The target is a polymerase nucleotidyl transferase domain-containing protein from unclassified Acidobacteriota.

Target sequence: MGRSPAAVRLPVVVQTTLDAFVAGVRERFGPRVAEIRLFGSYARAEATEDSDVDCLVLLDRVDQDDDRAVTNLAADLTWQIAGVVVSPMTMSVAEFEAWKALERRTPLEIEREGIPL

Starting minibinder: PSLEDLIKEYKRLEGVYKEAEKLGFDEAQKLYGRSARRLFYILVALNASDEARAEVILKKFEIAREKGDLKKMTELYKEVVEIVKEELKKAQ

Co-folded model of the target and the binder:
Amino acid sequence: MGRSPAAVRLPVVVQTTLDAFVAGVRERFGPRVAEIRLFGSYARAEATEDSDVDCLVLLDRVDQDDDRAVTNLAADLTWQIAGVVVSPMTMSVAEFEAWKALERRTPLEIEREGIPL
Amino acid sequence: PSLEDLIKEYKRLEGVYKEAEKLGFDEAQKLYGRSARRLFYILVALNASDEARAEVILKKFEIAREKGDLKKMTELYKEVVEIVKEELKKAQ
């Protein structure tokens, strides 16, 4: 079970950047967005000032243009807001389910610790 | 970001592997991870032709990270550094 959104406190600059990223993804993809999750050190409340903001972006499908759009948004925000690096992981729901079925460390951590955005 | 901003960031990132080699694995892989991401974002900002090559290297980097292979991470990091160096020269 991931941490409750109310229990996770983010530095203001990180929250601002994350909000902008989430808004940008939802604006670009609309109903194609199945889920956006915060994971990694910020979701575990273990982040340092140098930690990346790890975000899973699940879409109904992902082609190269979709992946590029998410990457470009993250890069633009990283340059606009000093001290915050957004690190997106973009995949389809089907790809994520397949990845979980392989029982790899990262997707299991996202399921356990990830915080819906 | 301006070209001057990108060059300044590149210079900061260029020598990160020297710092990483002094660290334990957990700290080194974190330093490499955030640094490689920022190097890649320099290429994105430049709209660089070699962005695709760098993306392949970053995928290999993540595989090396999962295997705990710090030496391979260092090699791949240096490859990305060289790609960014080349693209910045083209932009100047």

All structures and binding outcomes here are computed predictions, not measurements.

## Variant 1

Arg37Lys with Ile42Leu comes out behind the starting design in the prediction. On the binder's second helix, Arg37 lies against target Val85 and hydrogen-bonds to Ser87. Lysine still touches Ser87 but loses both of those interactions, while Leu42 keeps isoleucine's contact with target Trp79. That points toward position 37, though neither mutation is isolated.

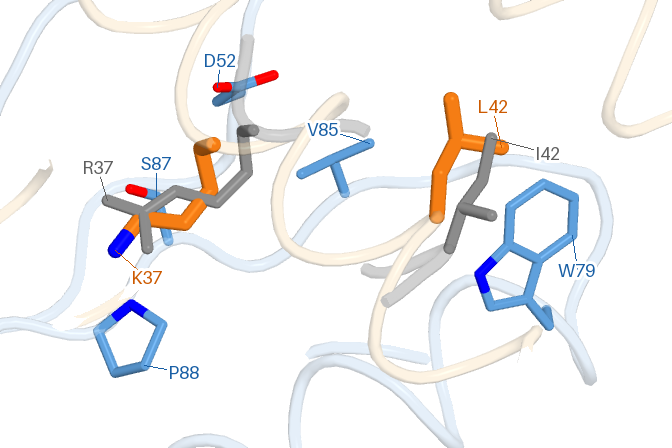
Arg37Lys and Ile42Leu near Trp79, Val85 and Ser87, with old side chains gray, new ones orange and target residues blue. Each close-up shows one of several predicted models, with close polar atoms joined by dashes; a bond that most other predictions lack is treated as absent in the text.

## Variant 2

Arg34Glu plus Ile42Val falls behind in the prediction, with no reliable binding pose. Arg34, also on helix 2, forms a salt bridge with target Asp50, which glutamate would probably repel. Valine also offers target Trp79 less surface.

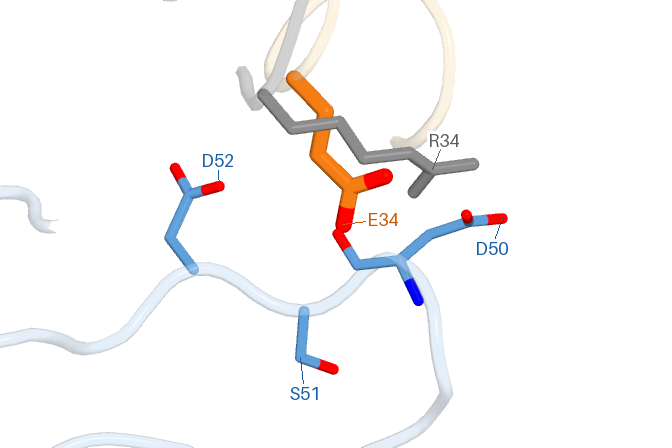
Arg34Glu beside target Asp50, Ser51 and Asp52.

## Variant 3

Pro1Tyr and Tyr41Leu together come out far behind, and the modelled placement is uncertain. The binder's N-terminal proline touches target Trp79. Tyr41, on helix 2, rests against target Ala74, Ala75 and Thr78, with a backbone hydrogen bond to Trp79 and another bond to the Val86 backbone. Leucine lacks its ring and hydroxyl.

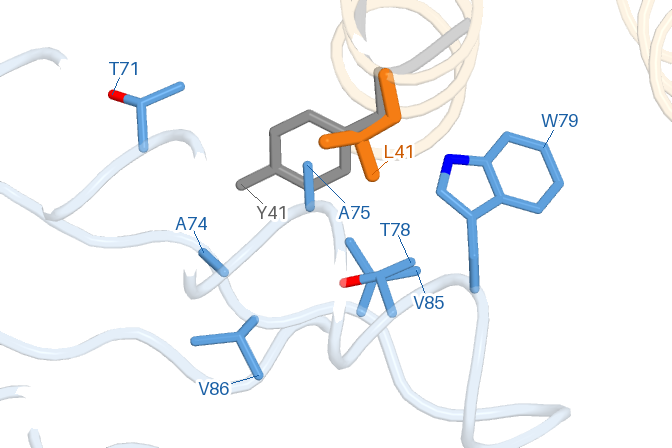
Tyr41Leu, overlaid on the earlier pose, near target Ala74, Ala75, Thr78 and Val86.

## Variant 4

With Arg38Asp and Tyr41Ile, the prediction puts the binder far behind and cannot dock it convincingly. Aspartate brings a short, charged side chain to where Arg38 covers hydrophobic target Val85. Isoleucine is nonpolar but probably cannot span tyrosine's site.

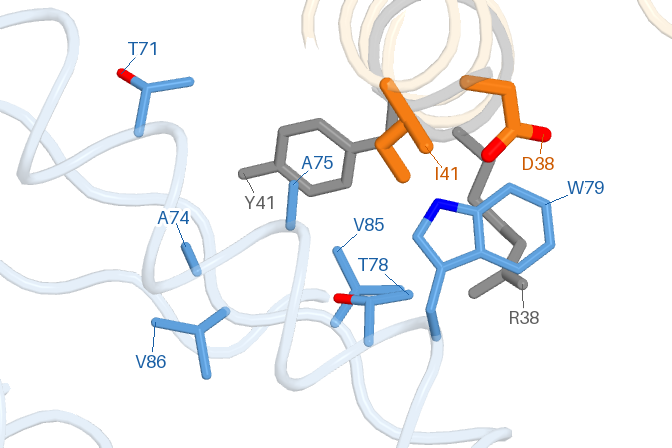
Tyr41Ile and Arg38Asp near target Ala75, Thr78, Val85 and Val86.

## Variant 5

Arg37His alone comes out behind in the prediction, leaving the pose in doubt. The likely reason is reach: arginine can lie along target Val85 and still hydrogen-bond to Ser87, whereas histidine is shorter and stiffer.

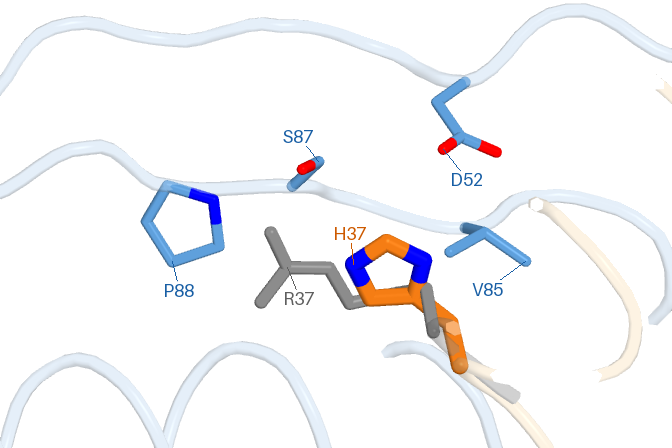
Arg37His beside target Val85 and Ser87.

## Variant 6

Tyr41Asn lands far behind in the prediction, without a dependable pose. This single mutation shows that Tyr41 matters in its own right. Asparagine can hydrogen-bond, but is presumably too small to cover the target helix and reach the Val86 backbone.

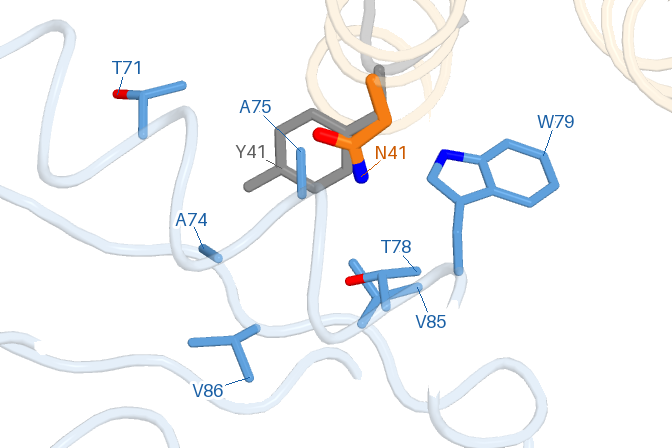
Tyr41Asn near target Ala74, Ala75, Thr78 and Val86.

## Variant 7

Tyr41Arg with Glu66Asn also ends far behind, with no settled modelled complex. Glu66, on binder helix 3, only grazes target Thr106, so position 41 is the likelier cause. Arginine has length but brings charge to a largely nonpolar site.

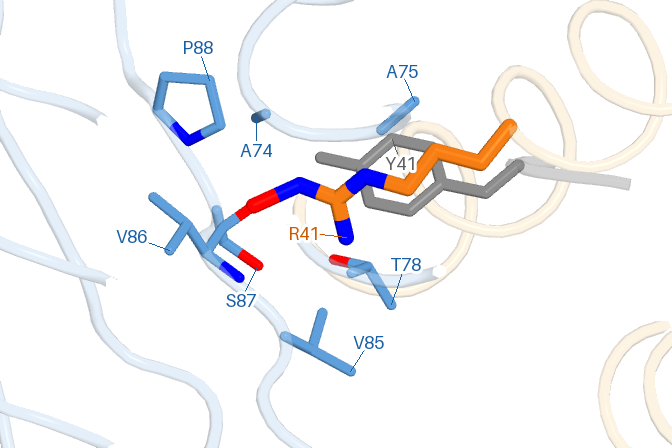
Tyr41Arg near target Ala74, Thr78 and Val86.

## Variant 8

Leu6Ile and Arg34Tyr come out level with the working design in the prediction, so neither is kept. On binder helix 1, Ile6 touches target Trp79 as leucine does. Tyr34 gives up the salt bridge but lies against target Asp50 and Val85, suggesting that packing can substitute for charge here.

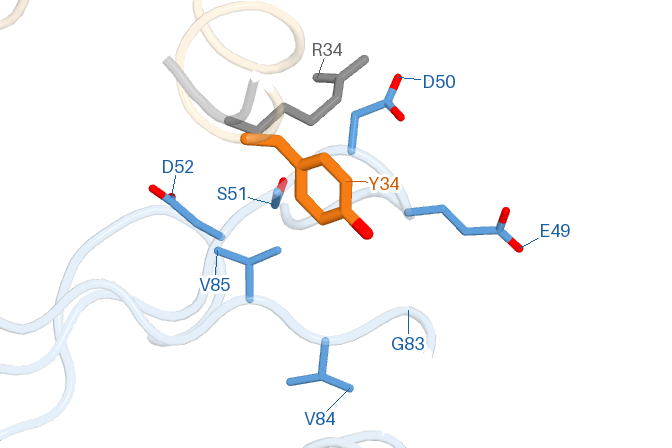
Arg34Tyr near target Asp50 and Val85.

## Variant 9

Combining Arg34Asn, Arg37Glu and Ile42Val leaves the binder far behind in the prediction, its position unresolved. Both arginines facing target Asp50, Val85 and Ser87 are gone, and the side chain against Trp79 shrinks. Glu37 may also be repelled by nearby target Asp52.

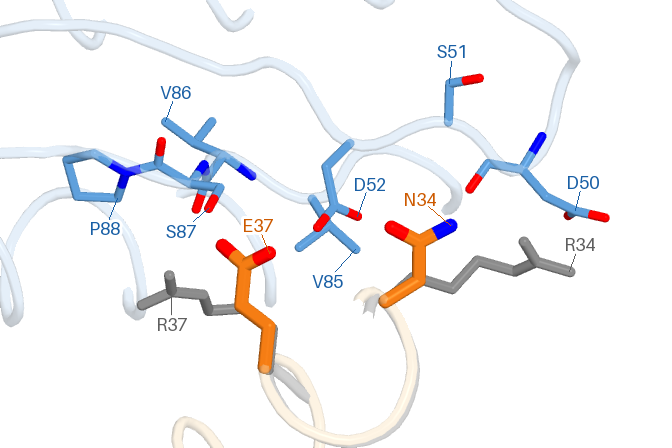
Arg34Asn and Arg37Glu, overlaid on the earlier pose, near target Asp50, Asp52, Val85 and Ser87.

## Variant 10

Arg38Met comes out far ahead in the prediction and becomes the working design. Arginine packs only against target Val85, while methionine also reaches Thr78 and Trp79. A flexible, uncharged side chain probably fills this hydrophobic patch without the cost of burying a charge.

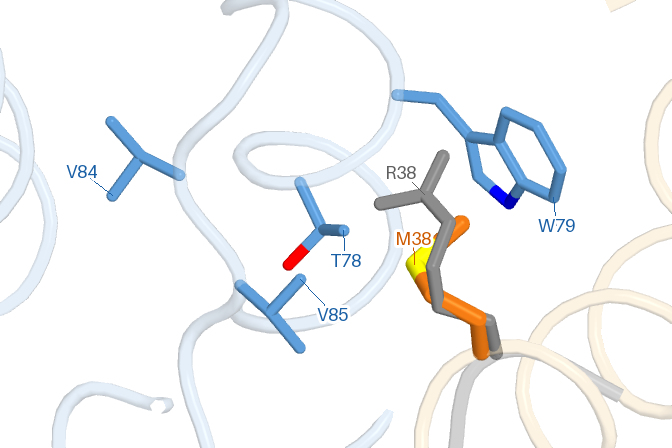
Arg38Met among target Thr78, Trp79 and Val85.

## Variant 11

Pro1Leu, Arg37Asn and Val44Leu drop far behind the new working design, with no trustworthy predicted pose. Asparagine is probably too short to reproduce Arg37's contacts with target Val85 and Ser87. Leu44, on helix 2, may crowd target Ala75, and Leu1 alters a Trp79 contact.

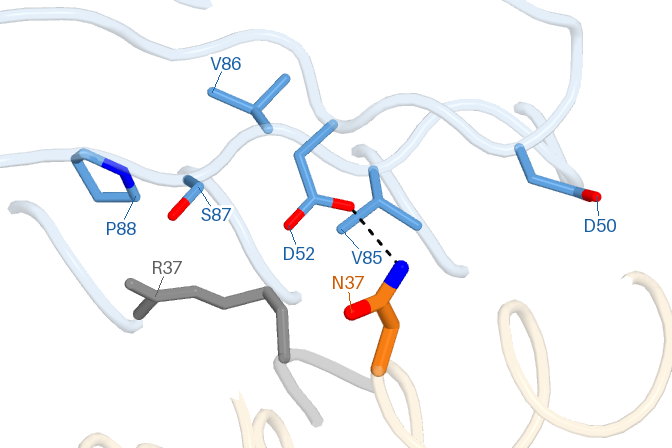
Arg37Asn near target Val85 and Ser87.

## Variant 12

The prediction places Pro1Leu with Glu66Gln behind. Leu1 still touches target Trp79. In the working design Glu66 now forms a salt bridge with target Arg104, whereas neutral glutamine only brushes Thr106. The lost charge pair plausibly outweighs a new hydrogen bond from binder Arg34 to the target's Glu49 backbone.

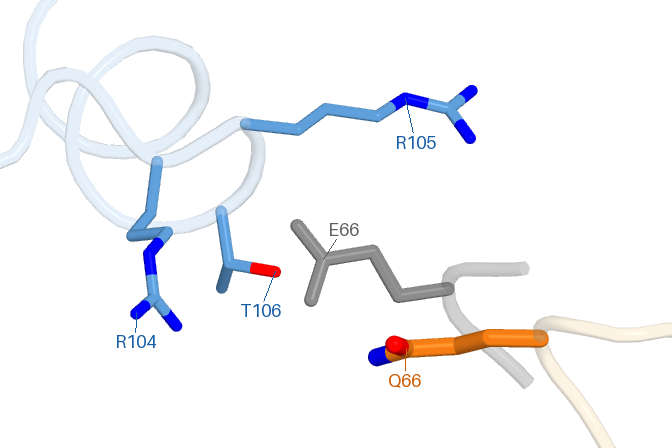
Glu66Gln beside target Arg104 and Thr106.

## Variant 13

Leu31Phe plus Arg37Phe finishes far behind in the prediction, and the docking is unreliable. Leu31, on helix 2, touches target Asp50, where a ring may fit poorly. Phenylalanine at 37 cannot supply arginine's side-chain hydrogen bond to target Ser87.

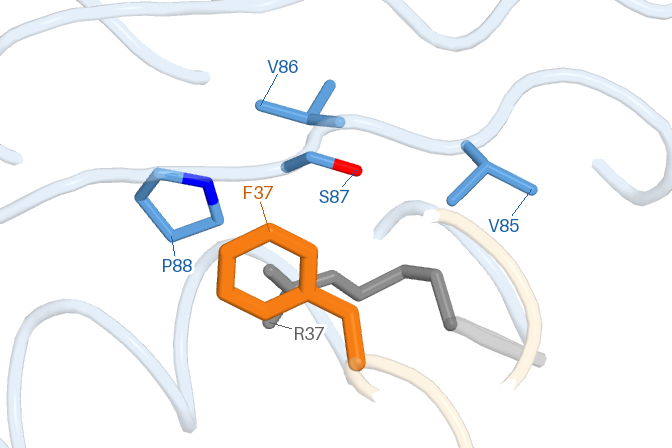
Arg37Phe beside target Val85 and Ser87.

## Variant 14

Arg34Lys, Glu62Val and Gly68Glu come out ahead in the prediction, and all three join the working design. Lys34 keeps arginine's packing against target Asp50 and Val85, adds Asp52, and hydrogen-bonds to the backbone of Glu49 instead of Gly83.

The other two positions previously had no steady contact. Val62, on helix 3, now meets target Met89, and Glu68, in the following loop, forms a salt bridge with target Arg105. Binder Glu66 also gains packing against target Arg104 and hydrogen bonds to Thr106. The credit cannot be divided among the mutations.

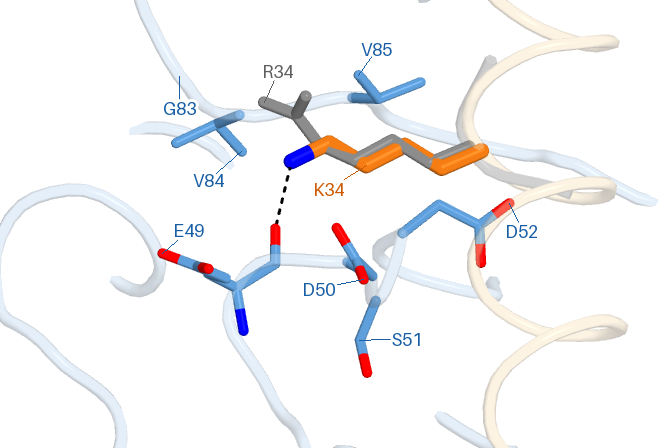
Arg34Lys near target Glu49, Asp50, Asp52 and Val85.

## Variant 15

Leu31Phe with Glu66Arg comes out far behind in the prediction. Phe31 loses touch with target Asp50. Arg66 keeps a hydrogen bond to target Thr106 but loses glutamate's contacts with Arg104 and Arg105, probably through charge repulsion. The salt bridge from binder Glu68 and the bond from Lys30 to the target's Glu46 backbone also disappear, although Lys34 picks up target Ser51 and Gly83.

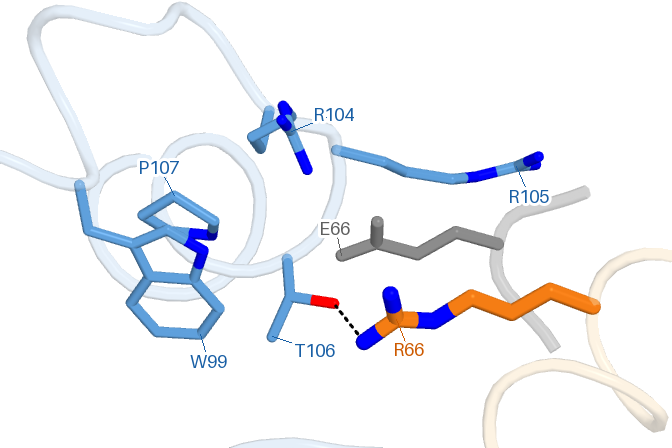
Glu66Arg beside target Arg104, Arg105 and Thr106.

## Variant 16

Leu31Phe, Val62Ala and Ile63Gln slip behind in the prediction. Phe31 stays against target Asp50 this time, but Ala62 no longer reaches Met89, and Gln63 loses isoleucine's faint contact with Arg104. Binder Glu66 loses its salt bridge and its bond to the target's Thr106 backbone, hinting that these nonpolar neighbors help position it.

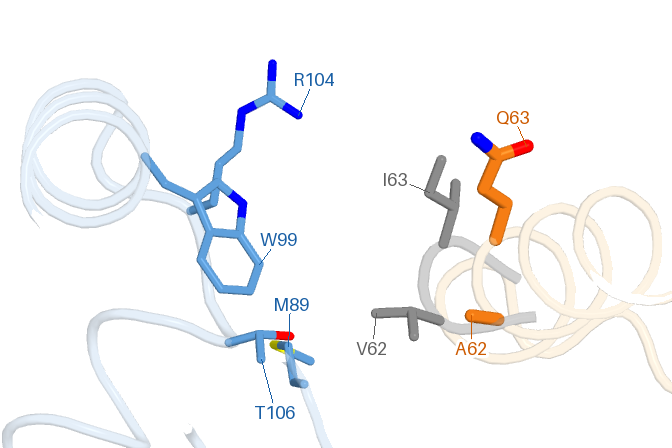
Val62Ala and Ile63Gln near target Met89, Arg104 and Thr106.

## Variant 17

Asp50Ser and Tyr77Phe, on binder helices 3 and 4, come out ahead in the prediction and are carried forward. One removes a charge and the other a hydroxyl. Neither position contacts the target steadily before or after, so the contacts do not explain the gain.

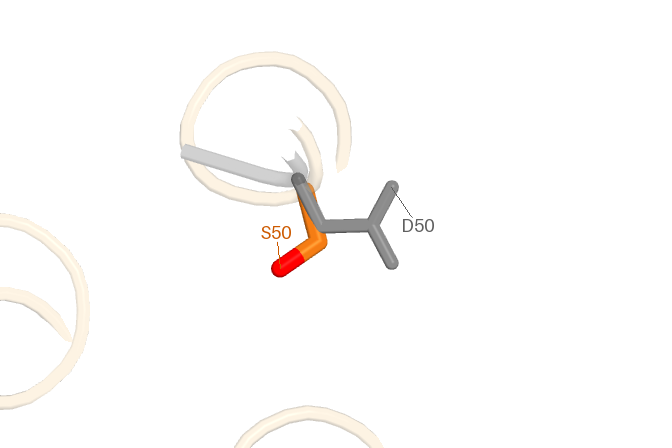
Binder Asp50Ser, with no target residue close enough to draw.

## Variant 18

Glu68Asp ties with the working design in the prediction and is not adopted. Aspartate preserves the salt bridge to target Arg105, suggesting that either length of acid serves. Added contacts from binder Val62, Arg65 and Glu66 bring no net benefit.

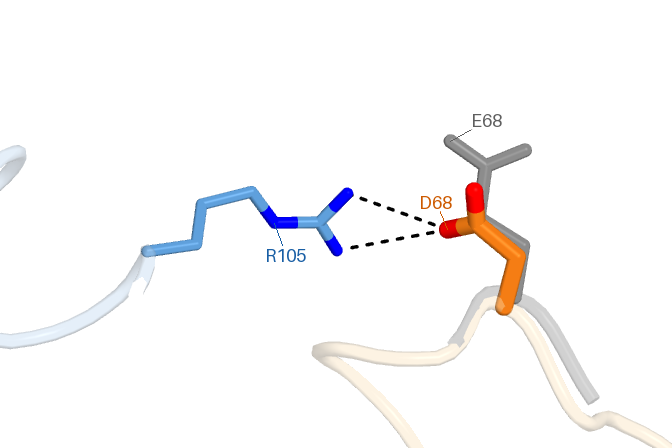
Glu68Asp beside target Arg105.

## Variant 19

Leu6Ile, Glu9Phe and Lys34Ile come out far behind, with no credible predicted pose. Positions 6 and 9 on helix 1 both touch target Trp79, and Ile6 was tolerated in variant 8. Suspicion therefore falls on bulky Phe9 or on Ile34, whose side chain cannot make lysine's hydrogen bond to the target's Glu49 backbone.

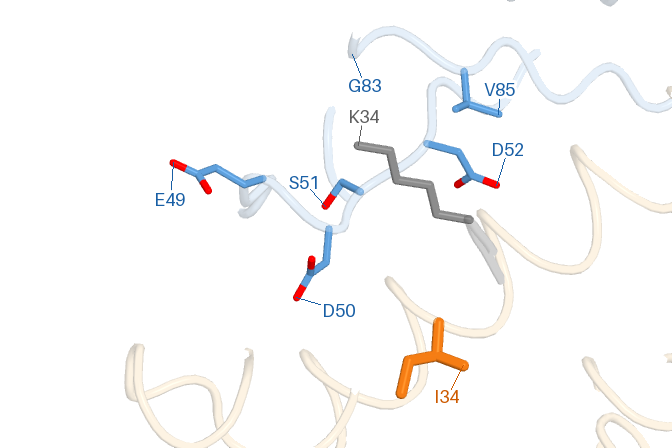
Lys34Ile, overlaid on the earlier pose, near target Glu49, Asp50, Asp52 and Val85.

## What the target wants

The best design is variant 17, carrying Arg34Lys, Arg38Met, Asp50Ser, Glu62Val, Gly68Glu and Tyr77Phe. It comes out far ahead of the start in the prediction, with a confidently modelled interface.

Final sequence: PSLEDLIKEYKRLEGVYKEAEKLGFDEAQKLYGKSARMLFYILVALNASSEARAEVILKKFVIAREKEDLKKMTELFKEVVEIVKEELKKAQ

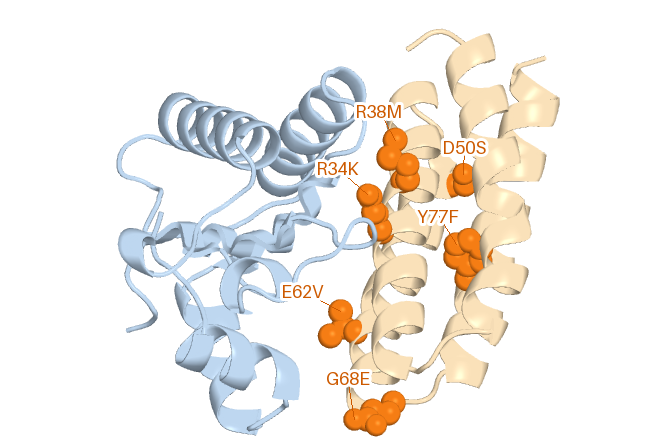
The final complex, with the target pale blue, the binder pale orange and side chains changed from the start as orange spheres.

The predictions favor a binder built around helix 2. They want tyrosine at 41, covering target Ala74, Ala75 and Thr78 while bonding to the Val86 backbone, and arginine at 37, reaching Val85 and Ser87. Every variant replacing either falls behind. Position 38 does best with flexible, nonpolar methionine against target Thr78, Trp79 and Val85, while binder Pro1, Leu6, Glu9 and Ile42 also surround Trp79.

At the edges, the predictions favor a long side chain with a hydrogen-bond donor, such as lysine, at 34 beside the target's acidic loop. They also favor glutamate at 66 and an acid at 68, facing target Arg104 and Arg105, with nonpolar Val62 nearby. They discourage acids at 34, 37 or 38, removing or reversing the charge at 66, and phenylalanine at 31, although these warnings rest on variants with several mutations.